# Nanobody design against a DUF4178 domain-containing protein

The target was a DUF4178 domain-containing protein from Bacteroidota, possibly a single domain of it. Its site lay mostly on β-strands and adjoining loops, where acidic side chains mixed with aromatic and aliphatic ones.

Target sequence: MGKKIKTEIIPLRGLTTIQFGDTTEQVEFLLGPPEETEVIDPIEEGGFPTLVYYYWDECITFFFNQSAEKPFLIAMETDDLKATLLDERIFKMKPDEIVSLMASQKLFDYEKETEDWGEVRYTWEEWNIDFYFDKNKLSVVNWSAILDAEGKVFIPDEPIRW

Starting nanobody: QVQLQESGGGLVQAGDSLRLSCAASGRKVDRLALGWFRQAPGKEREFVAASYRGGRVADSVKGRFTISRNNAKNTVYLQMNSLKPEDTAVYYCVARYALGGARYMSFEEAAYWGQGTQVTVSS

The predicted pose of the binder on its target:
Amino acid sequence: MGKKIKTEIIPLRGLTTIQFGDTTEQVEFLLGPPEETEVIDPIEEGGFPTLVYYYWDECITFFFNQSAEKPFLIAMETDDLKATLLDERIFKMKPDEIVSLMASQKLFDYEKETEDWGEVRYTWEEWNIDFYFDKNKLSVVNWSAILDAEGKVFIPDEPIRW
Amino acid sequence: QVQLQESGGGLVQAGDSLRLSCAASGRKVDRLALGWFRQAPGKEREFVAASYRGGRVADSVKGRFTISRNNAKNTVYLQMNSLKPEDTAVYYCVARYALGGARYMSFEEAAYWGQGTQVTVSS
């Protein structure tokens, strides 16, 4: 029972094979139709509706900005135990190991917050990436695009150095 | 699809405890966040509690209500202690496919709703 894609996380860009800014048609071309969809209304005034694509077999969820134009990909999250970041199996890592991995990339600044439900979130704003831990076990990773002032995906001109 | 089966409501006196149960069955139930809303007569529905990889209760019931989940049975439990007349409401089991971050977690437009079970707390 093989997955159609590997979850190779590339901060600020997406996955190896699917990039922020991709349309729903581009994602469906690679993965087929989503197993489930949802539209989440904005919580704040002036926000945008978010179209959510669930791919349960791939253990990945895609978030599309559903403003008046075509929906475009702005965030992803995964609980794929085989997911990699920097060629490392991050779901095998404890929080200290994740901090060390990010520090190896000179990412020293992060926020740590205990959520109301008891998970601990580690956030590196420079890479727009969140790690959620349940009792020191990584439960999910969420990462997102940088949006410009017009709400469009901004891809850094140079690749992220490892 | 997802079906939700609620049980455990009833009439009790102030200070009593009740335990509500909600069993989920259907597609990908292990991916569901399960929770509870309540609606008192003449009031809007309000969030009570939710469980997915942890648990959260509303501030209004913190310290009195707890939520737990049996993943093998895909059943969520709401333990309601020190009940007050203000807790009188229809309690609805709710489910939605869970999202990892708090930024996107909302039950206000939950995809699946139970039929509700009445909890009445007399003084």
């Amino acid at each position: 029972m093989g997955k159609k894609i590997k979850t190779e996380i590339i901060p600020l860009r997406g996955l190896t094979t699917i990039q922020f800014g991709d349309t729903t048609e581009q994602v469906e071309f690679l993965l087929g139709p989503p197993e489930e969809t949802e539209v989440i209304d904005p919580i704040e005034e002036g926000g945008f509706p978010t179209l959510v694509y669930y791919y349960w077999d791939e253990c990945i969820t895609f978030f599309f900005n559903q403003s008046a134009e075509k929906p475009f990909l702005i965030a992803m999250e995964t609980d794929d135990l085989k997911a990699t970041l920097l060629d490392e199996r991050i779901f095998k890592m404890k929080p200290d190991e994740i901090v060390s991995l990010m520090a190896s990339q000179k990412l020293f600044d992060y926020e740590k917050e205990t959520e109301d439900w008891g998970e601990v979130r580690y956030t590196w704003e420079e890479w727009n990436i969140d790690f959620y831990f349940d009792k020191n076990k990584l439960s999910v990773v969420n990462w997102s695009a940088i949006l410009d002032a017009e709400g469009k995906v901004f891809i850094p001109d140079e690749p992220i150095r490892w | 699809q997802v079906q939700l089966q609620e049980s455990g409501g009833g009439l009790v006196q102030a200070g009593d405890s009740l335990r509500l149960s909600c069993a989920a069955s259907g597609r990908k139930v292990d991916r569901l966040a399960l929770g509870w809303f309540r609606q008192a007569p003449g009031k809007e529905r309000e969030f009570v509690a939710a469980s997915y990889r942890g648990g959260r209760v509303a501030d209004s019931v913190k310290g009195r209500f707890t939520i737990s989940r049996n993943n093998a049975k895909n059943t969520v439990y709401l333990q309601m202690n020190s009940l007050k007349p203000e807790d009188t409401a229809v309690y609805y089991c709710v489910a939605r496919y869970a999202l990892g971050g708090a930024r996107y977690m909302s039950f206000e437009e939950a995809a699946y709703w139970g039929q509700g079970t009445q909890v009445t707390v007399s003084s």

Residues were numbered sequentially along each chain, without an antibody numbering scheme. All structures and binding effects here were computed, and none was measured. Each candidate was made from, and compared with, the best design so far, called the template.

## Candidate 1

The nanobody's edits were Arg31 to Leu in CDR1 and Ala98 to Ile in CDR3. Arg31 had packed on target Trp56 and formed a salt bridge with Asp79, while Ala98 had no steady contact.

The modelled interaction got weaker, and the template stayed. No reliable pose emerged. Leucine cannot pair with a carboxylate, which may have mattered, but the edits were not tested separately.

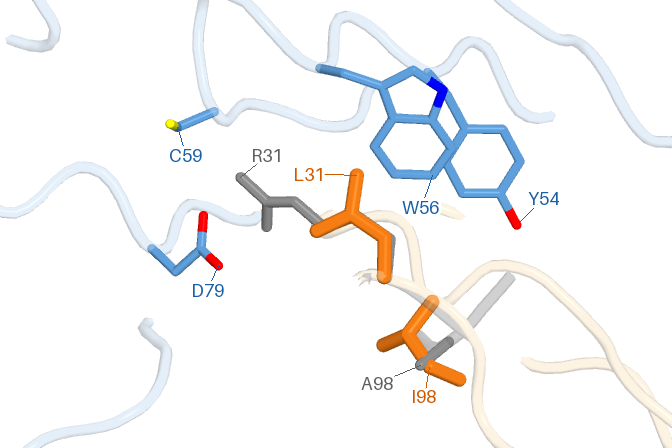
Arg31 to Leu and Ala98 to Ile, overlaid on the earlier pose near target Trp56 and Asp79, with old side chains gray, new ones orange and target residues blue. Throughout, dashed lines are the polar contacts of just the one model drawn; only those that persist from model to model count as bonds in the text.

## Candidate 2

The edits were Arg53 to Gly in CDR2 and Gly101 to Ala in CDR3. Arg53 had paired with target Asp79 and hydrogen-bonded to the Ser139 backbone; Gly101 only grazed Glu77 and Tyr132.

This candidate was expected to be a much weaker binder and was dropped. Its placement was uncertain, but removing a long cation from an acidic surface plausibly contributed.

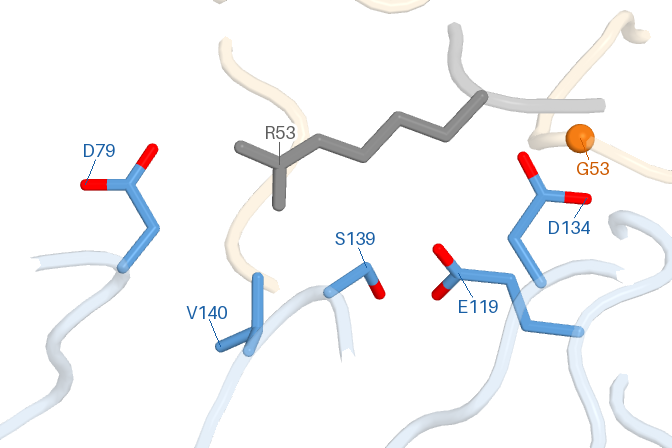
Arg53 to Gly, with target Asp79, Glu119 and Ser139.

## Candidate 3

CDR3 took three edits: Leu99 to Gln, Gly100 to Lys and Arg103 to Trp. Leu99 had rested on target Tyr54 and Phe63, Gly100's backbone had bonded to Glu77, and Arg103 had brushed Asp130.

The set was predicted to weaken binding and was discarded. No dependable pose resulted, though polar glutamine probably suited the aromatic patch less than leucine did.

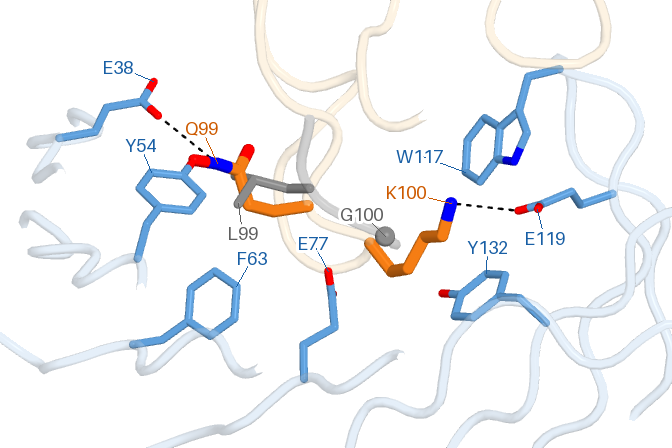
Leu99 to Gln and Gly100 to Lys, with target Tyr54, Phe63 and Glu77.

## Candidate 4

The sole edit was Arg27 to Met, at a CDR1 position that had formed a salt bridge with target Glu35.

The modelled interaction got much weaker, so arginine stayed. The complex could not be modelled with confidence. Methionine is long but neutral, suggesting that the charge mattered.

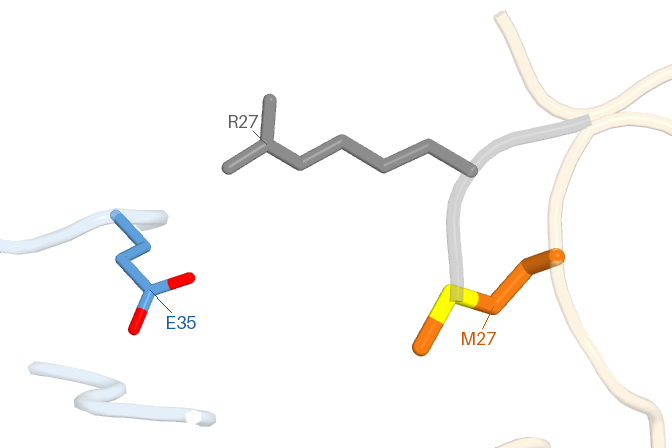
Arg27 to Met, overlaid on the earlier pose beside target Glu35.

## Candidate 5

The edits were Arg53 to Trp and Tyr97 to Gln. Arg53 had engaged target Asp79 and Ser139, while Tyr97 in CDR3 lay against Glu36, Tyr54 and Trp56.

A much weaker binder was expected, and neither edit was kept. The pose was again unresolved. Losing the ion pair, the aromatic packing or both could have been responsible.

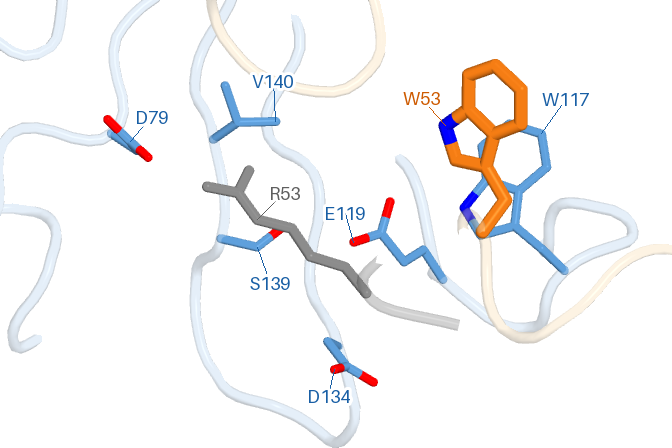
Arg53 to Trp, overlaid on the earlier pose near target Asp79 and Ser139.

## Candidate 6

The edit was Met105 to Ile, at a CDR3 position without steady target contact.

It was predicted to strengthen binding, and this candidate became the template. Ile105 made no steady contact either, but the pose shifted. The nanobody's Arg53 gained a salt bridge with target Glu119, Gly54 a backbone-to-backbone hydrogen bond with Trp117, and Gly100 a backbone bond to Tyr132. The stiffer, β-branched residue may have acted indirectly by shaping the loop.

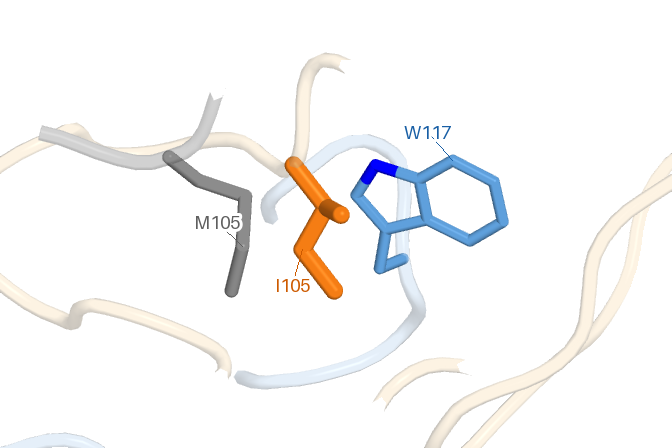
Met105 to Ile, with target Trp117.

## Candidate 7

The edit Gly101 to Ala was tried alone. In the template, this glycine's backbone hydrogen-bonded to target Glu77.

The modelled interaction got weaker, and glycine stayed. Ala101 packed on target Phe63 but lost the Glu77 bond, and a methyl group probably offered too little in exchange.

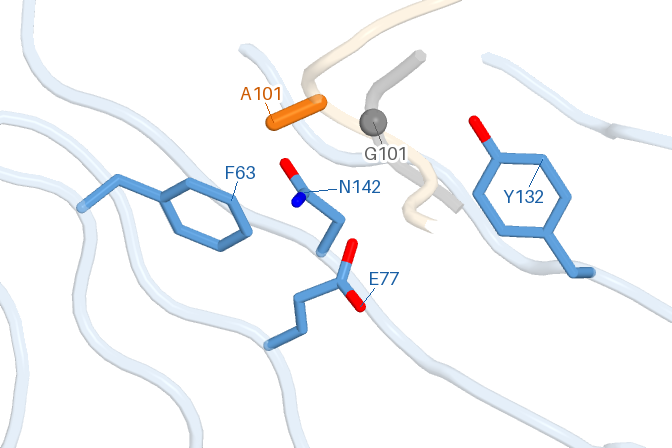
Gly101 to Ala, with target Phe63 and Glu77.

## Candidate 8

The CDR3 edits were Leu99 to Val and Tyr104 to Phe. Leu99 had packed on target Tyr54 and Phe63; Tyr104 had no lasting contact.

The pair was predicted to weaken binding and was set aside. Val99 touched the same rings, and Phe104 grazed target Ile40. Shorter valine may have fitted less snugly, but the contacts gave no clear explanation.

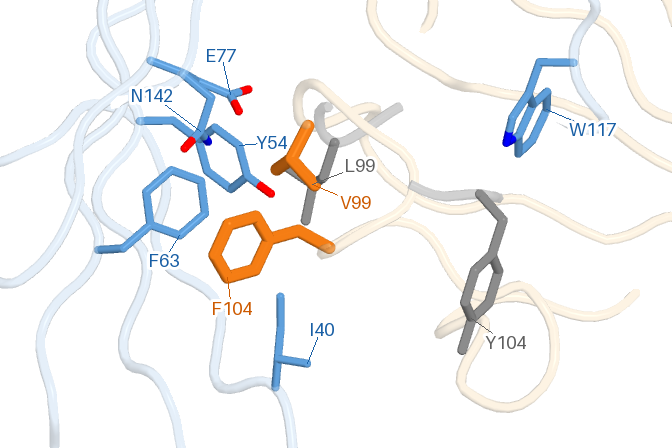
Leu99 to Val and Tyr104 to Phe, with target Ile40, Tyr54 and Phe63.

## Candidate 9

The edit Gly101 to Thr replaced the residue whose backbone bonded to target Glu77.

This candidate was expected to be a weaker binder, leaving the template unchanged. Thr101 packed on target Asn142, but the Glu77 bond disappeared, as did the bond from the nanobody's Gly54 to Trp117. Like alanine, threonine seemed to disturb the backbone without adding enough packing.

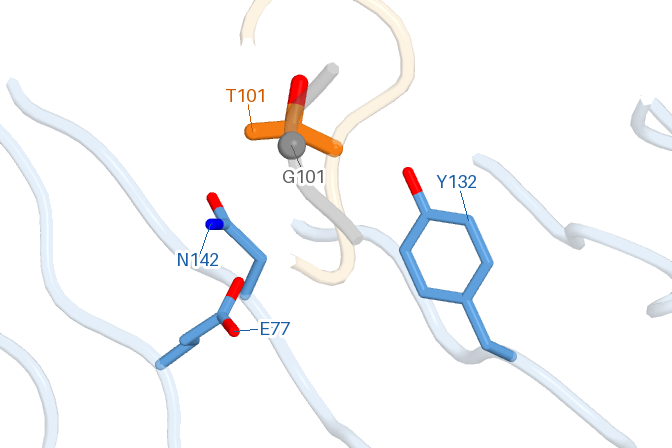
Gly101 to Thr, with target Glu77 and Asn142.

## Candidate 10

The edits were Gly100 to Gln and Gly101 to Phe. Both glycines had made backbone bonds to target Glu77, and Gly100 also to Tyr132.

The modelled interaction got stronger, and both edits entered the template. Gln100 hydrogen-bonded to target Glu119 and packed on Tyr132 and Val140, while Phe101 settled against Ile40, Thr50, Phe63 and Ala75. Both kept their backbone bonds to Glu77, and the nanobody's Arg103 gained a salt bridge with Glu115. Covering hydrophobic surface while preserving those bonds probably helped, although neither edit was isolated.

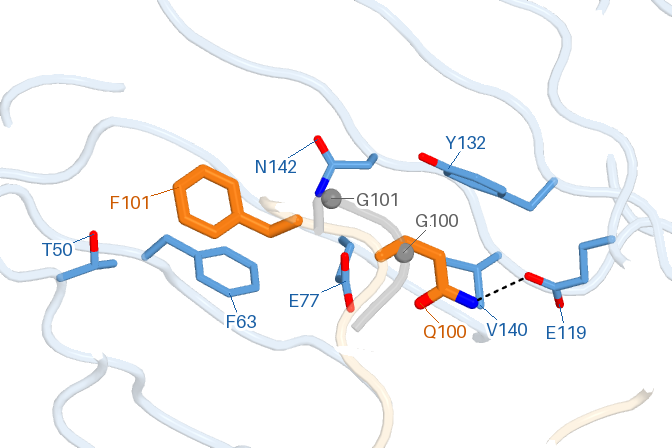
Gly100 to Gln and Gly101 to Phe, with target Phe63, Glu77, Glu119 and Tyr132.

## Candidate 11

The edits were Arg103 to Lys and Ile105 to Val. Arg103 had paired with target Glu115 and Asp116, and both residues had packed on Trp117.

Together they were predicted to weaken binding and were not retained. Val105 still touched Trp117, but Lys103 lost the salt bridges and sat near the like charge of target Arg121. The nanobody's Gly54 also lost its Trp117 bond. Lysine may have been unable to reproduce arginine's broad hydrogen bonding.

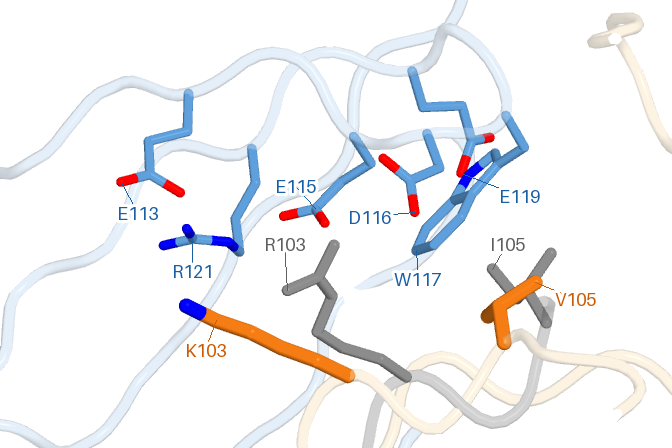
Arg103 to Lys and Ile105 to Val, with target Glu115, Asp116, Trp117 and Arg121.

## Candidate 12

CDR3 received Ala98 to Ile, Ala102 to Val and Ser106 to Asp. Ala98 had skimmed target Glu77, Ala102 had packed on Ile43, and Ser106 had no steady partner.

The result was expected to be a stronger binder and became the template. Ile98 packed on target Trp117, while Val102 and Asp106 made no steady contact. The nanobody's Leu99 gained packing on Ile40 as Phe101 lost it. Covering the tryptophan may have helped, but Ile98 had also appeared in candidate 1, so the credit remained shared.

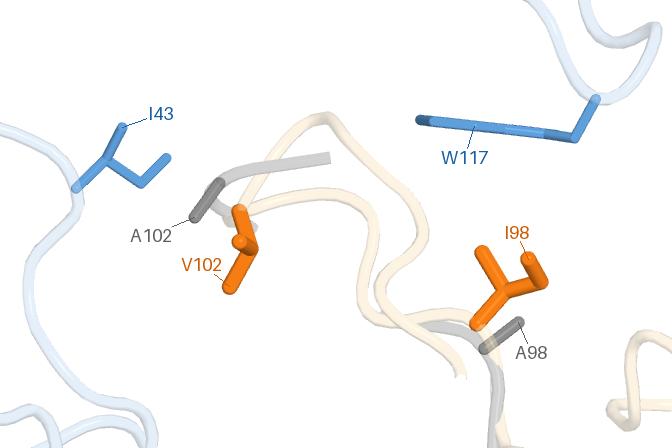
Ala98 to Ile and Ala102 to Val, with target Ile43 and Trp117.

## Candidate 13

The edits were Arg53 to Pro and Tyr97 to Lys. Arg53 had formed salt bridges with target Glu119 and Asp134 and a backbone bond with Trp117. Tyr97 had packed on Tyr54 and Trp56.

The modelled interaction got much weaker, and the template stood. Lys97 kept that packing and paired with target Glu36, but Pro53 merely rested on Trp117 and Gly118. Proline lacks both a charge and a backbone NH, which plausibly cost CDR2 its hold.

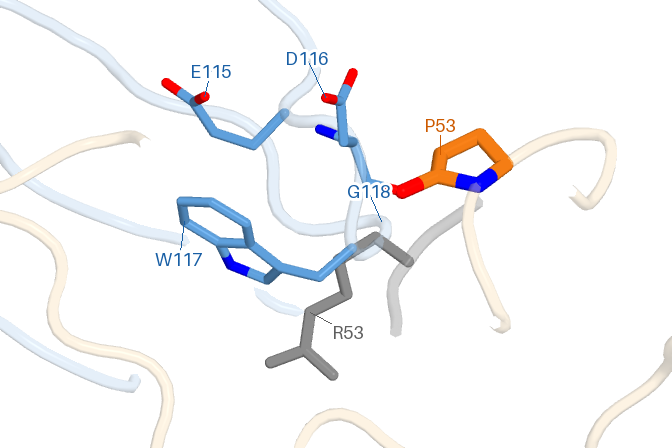
Arg53 to Pro near target Trp117 and Gly118, with the old nanobody overlaid on the new pose.

## Candidate 14

The edits were Arg31 to Trp, Phe101 to Tyr and, in CDR3, Glu109 to Asp. Arg31 had paired with target Glu77 and Asp79. Phe101 had packed on Phe63, Ile74 and Ala75, and Glu109 had sat near the like-charged Asp41.

The combination was predicted to weaken binding greatly and was dropped. No trustworthy pose was found. The lost charge at 31 and an added hydroxyl in hydrophobic surroundings were both possible causes.

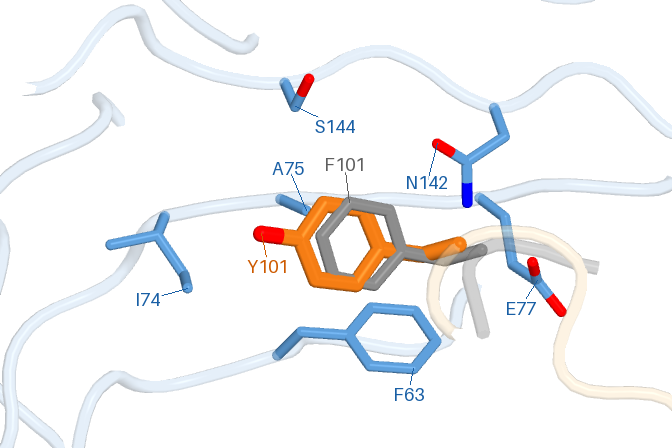
Phe101 to Tyr, with target Phe63, Ile74 and Ala75.

## Candidate 15

The edits were Gln100 to Ile and Arg103 to Lys. Gln100's side chain had bonded to target Glu119, and its backbone to Glu77 and Tyr132. Arg103 had paired with Asp130 and packed on Arg121.

This candidate was expected to be a much weaker binder and was not kept. Ile100 gained packing, including on target Trp117, but retained only the Glu77 bond. Lys103 had no steady contact, and the nanobody's Arg31 lost its Glu77 salt bridge. Added packing apparently could not replace these polar links.

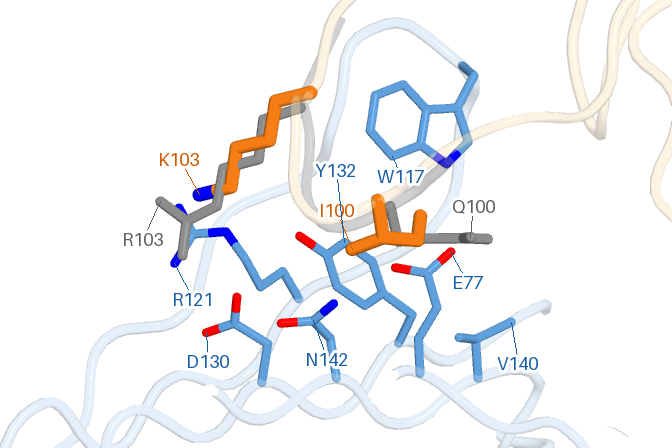
Gln100 to Ile and Arg103 to Lys, with target Glu77, Trp117, Asp130 and Tyr132.

## Candidate 16

The CDR3 edits were Tyr104 to Asp and Ala110 to Asn. Tyr104 had packed on target Ile43, and Ala110 had lightly touched Glu38.

The pair was predicted to strengthen binding and became the template. Asp104 formed a salt bridge with target Arg121, despite lying near Glu111. Asn110 packed on Ile43 and hydrogen-bonded to its backbone. Either new polar link may have supplied the gain.

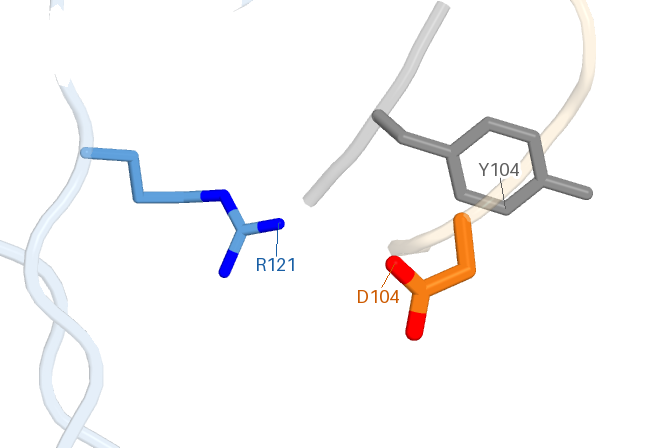
Tyr104 to Asp beside target Arg121, with the old nanobody overlaid on the new pose.

## Candidate 17

The CDR3 edits were Leu99 to Lys and Phe107 to Leu. Leu99 had packed on target Ile40, Ile43, Thr50 and Phe63, and Phe107 on Asp116.

The modelled interaction got weaker, so the template was kept. Lys99 paired with target Glu38, bonded to Tyr54 and still packed on Ile40 and Phe63, whereas Leu107 had no steady contact. The cost may have come from partly burying a charge or from losing the ring at 107.

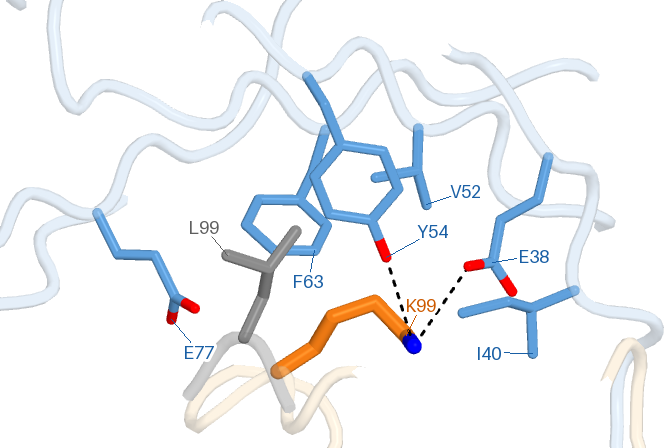
Leu99 to Lys near target Glu38, Tyr54 and Phe63, with the old nanobody overlaid on the new pose.

## The final design

Candidate 16 was the best overall, carrying the edits from candidates 6, 10, 12 and 16, all in CDR3. It was expected to be a much stronger binder than the starting nanobody, and its interface was modelled with confidence.

Final sequence: QVQLQESGGGLVQAGDSLRLSCAASGRKVDRLALGWFRQAPGKEREFVAASYRGGRVADSVKGRFTISRNNAKNTVYLQMNSLKPEDTAVYYCVARYILQFVRDIDFEENAYWGQGTQVTVSS

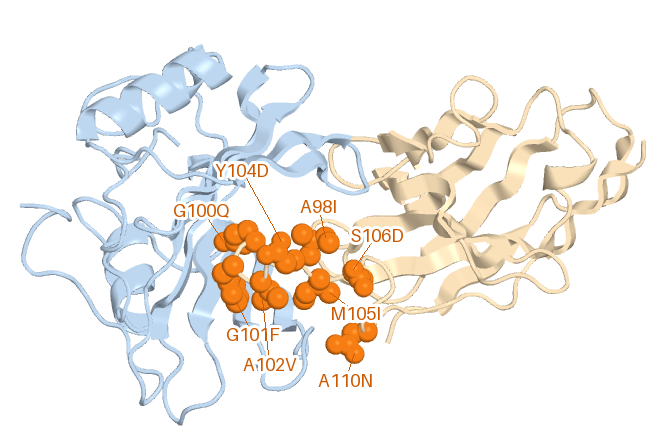
The final complex, with the target pale blue, the nanobody pale orange and side chains that differ from the start as orange spheres.

## What the predictions favored

The predictions favored a hydrophobic CDR3 core, with Leu99 and Phe101 covering the target patch around Ile40, Phe63 and Ala75, and Ile98 against Trp117. Isoleucine at 105 helped on its own, probably indirectly.

Around this core they favored arginines facing target acids: Arg31 with Glu77, Arg53 with Glu119 and Arg103 with Asp130. Arg27 mattered in the starting pose, though it had no final contact. Polar residues also suited the interface, with Gln100 against target Asn142, Asp104 paired with Arg121 and Asn110 bonded to the Ile43 backbone.

The predictions argued against replacing those arginines, even with lysine at 103, and against small side chains at 101 that lost the Glu77 backbone bond. Candidates that replaced Tyr97 or Gln100, or made position 99 shorter, polar or charged, also fared worse. Most of these preferences came from combined edits, so they were less certain for any one position.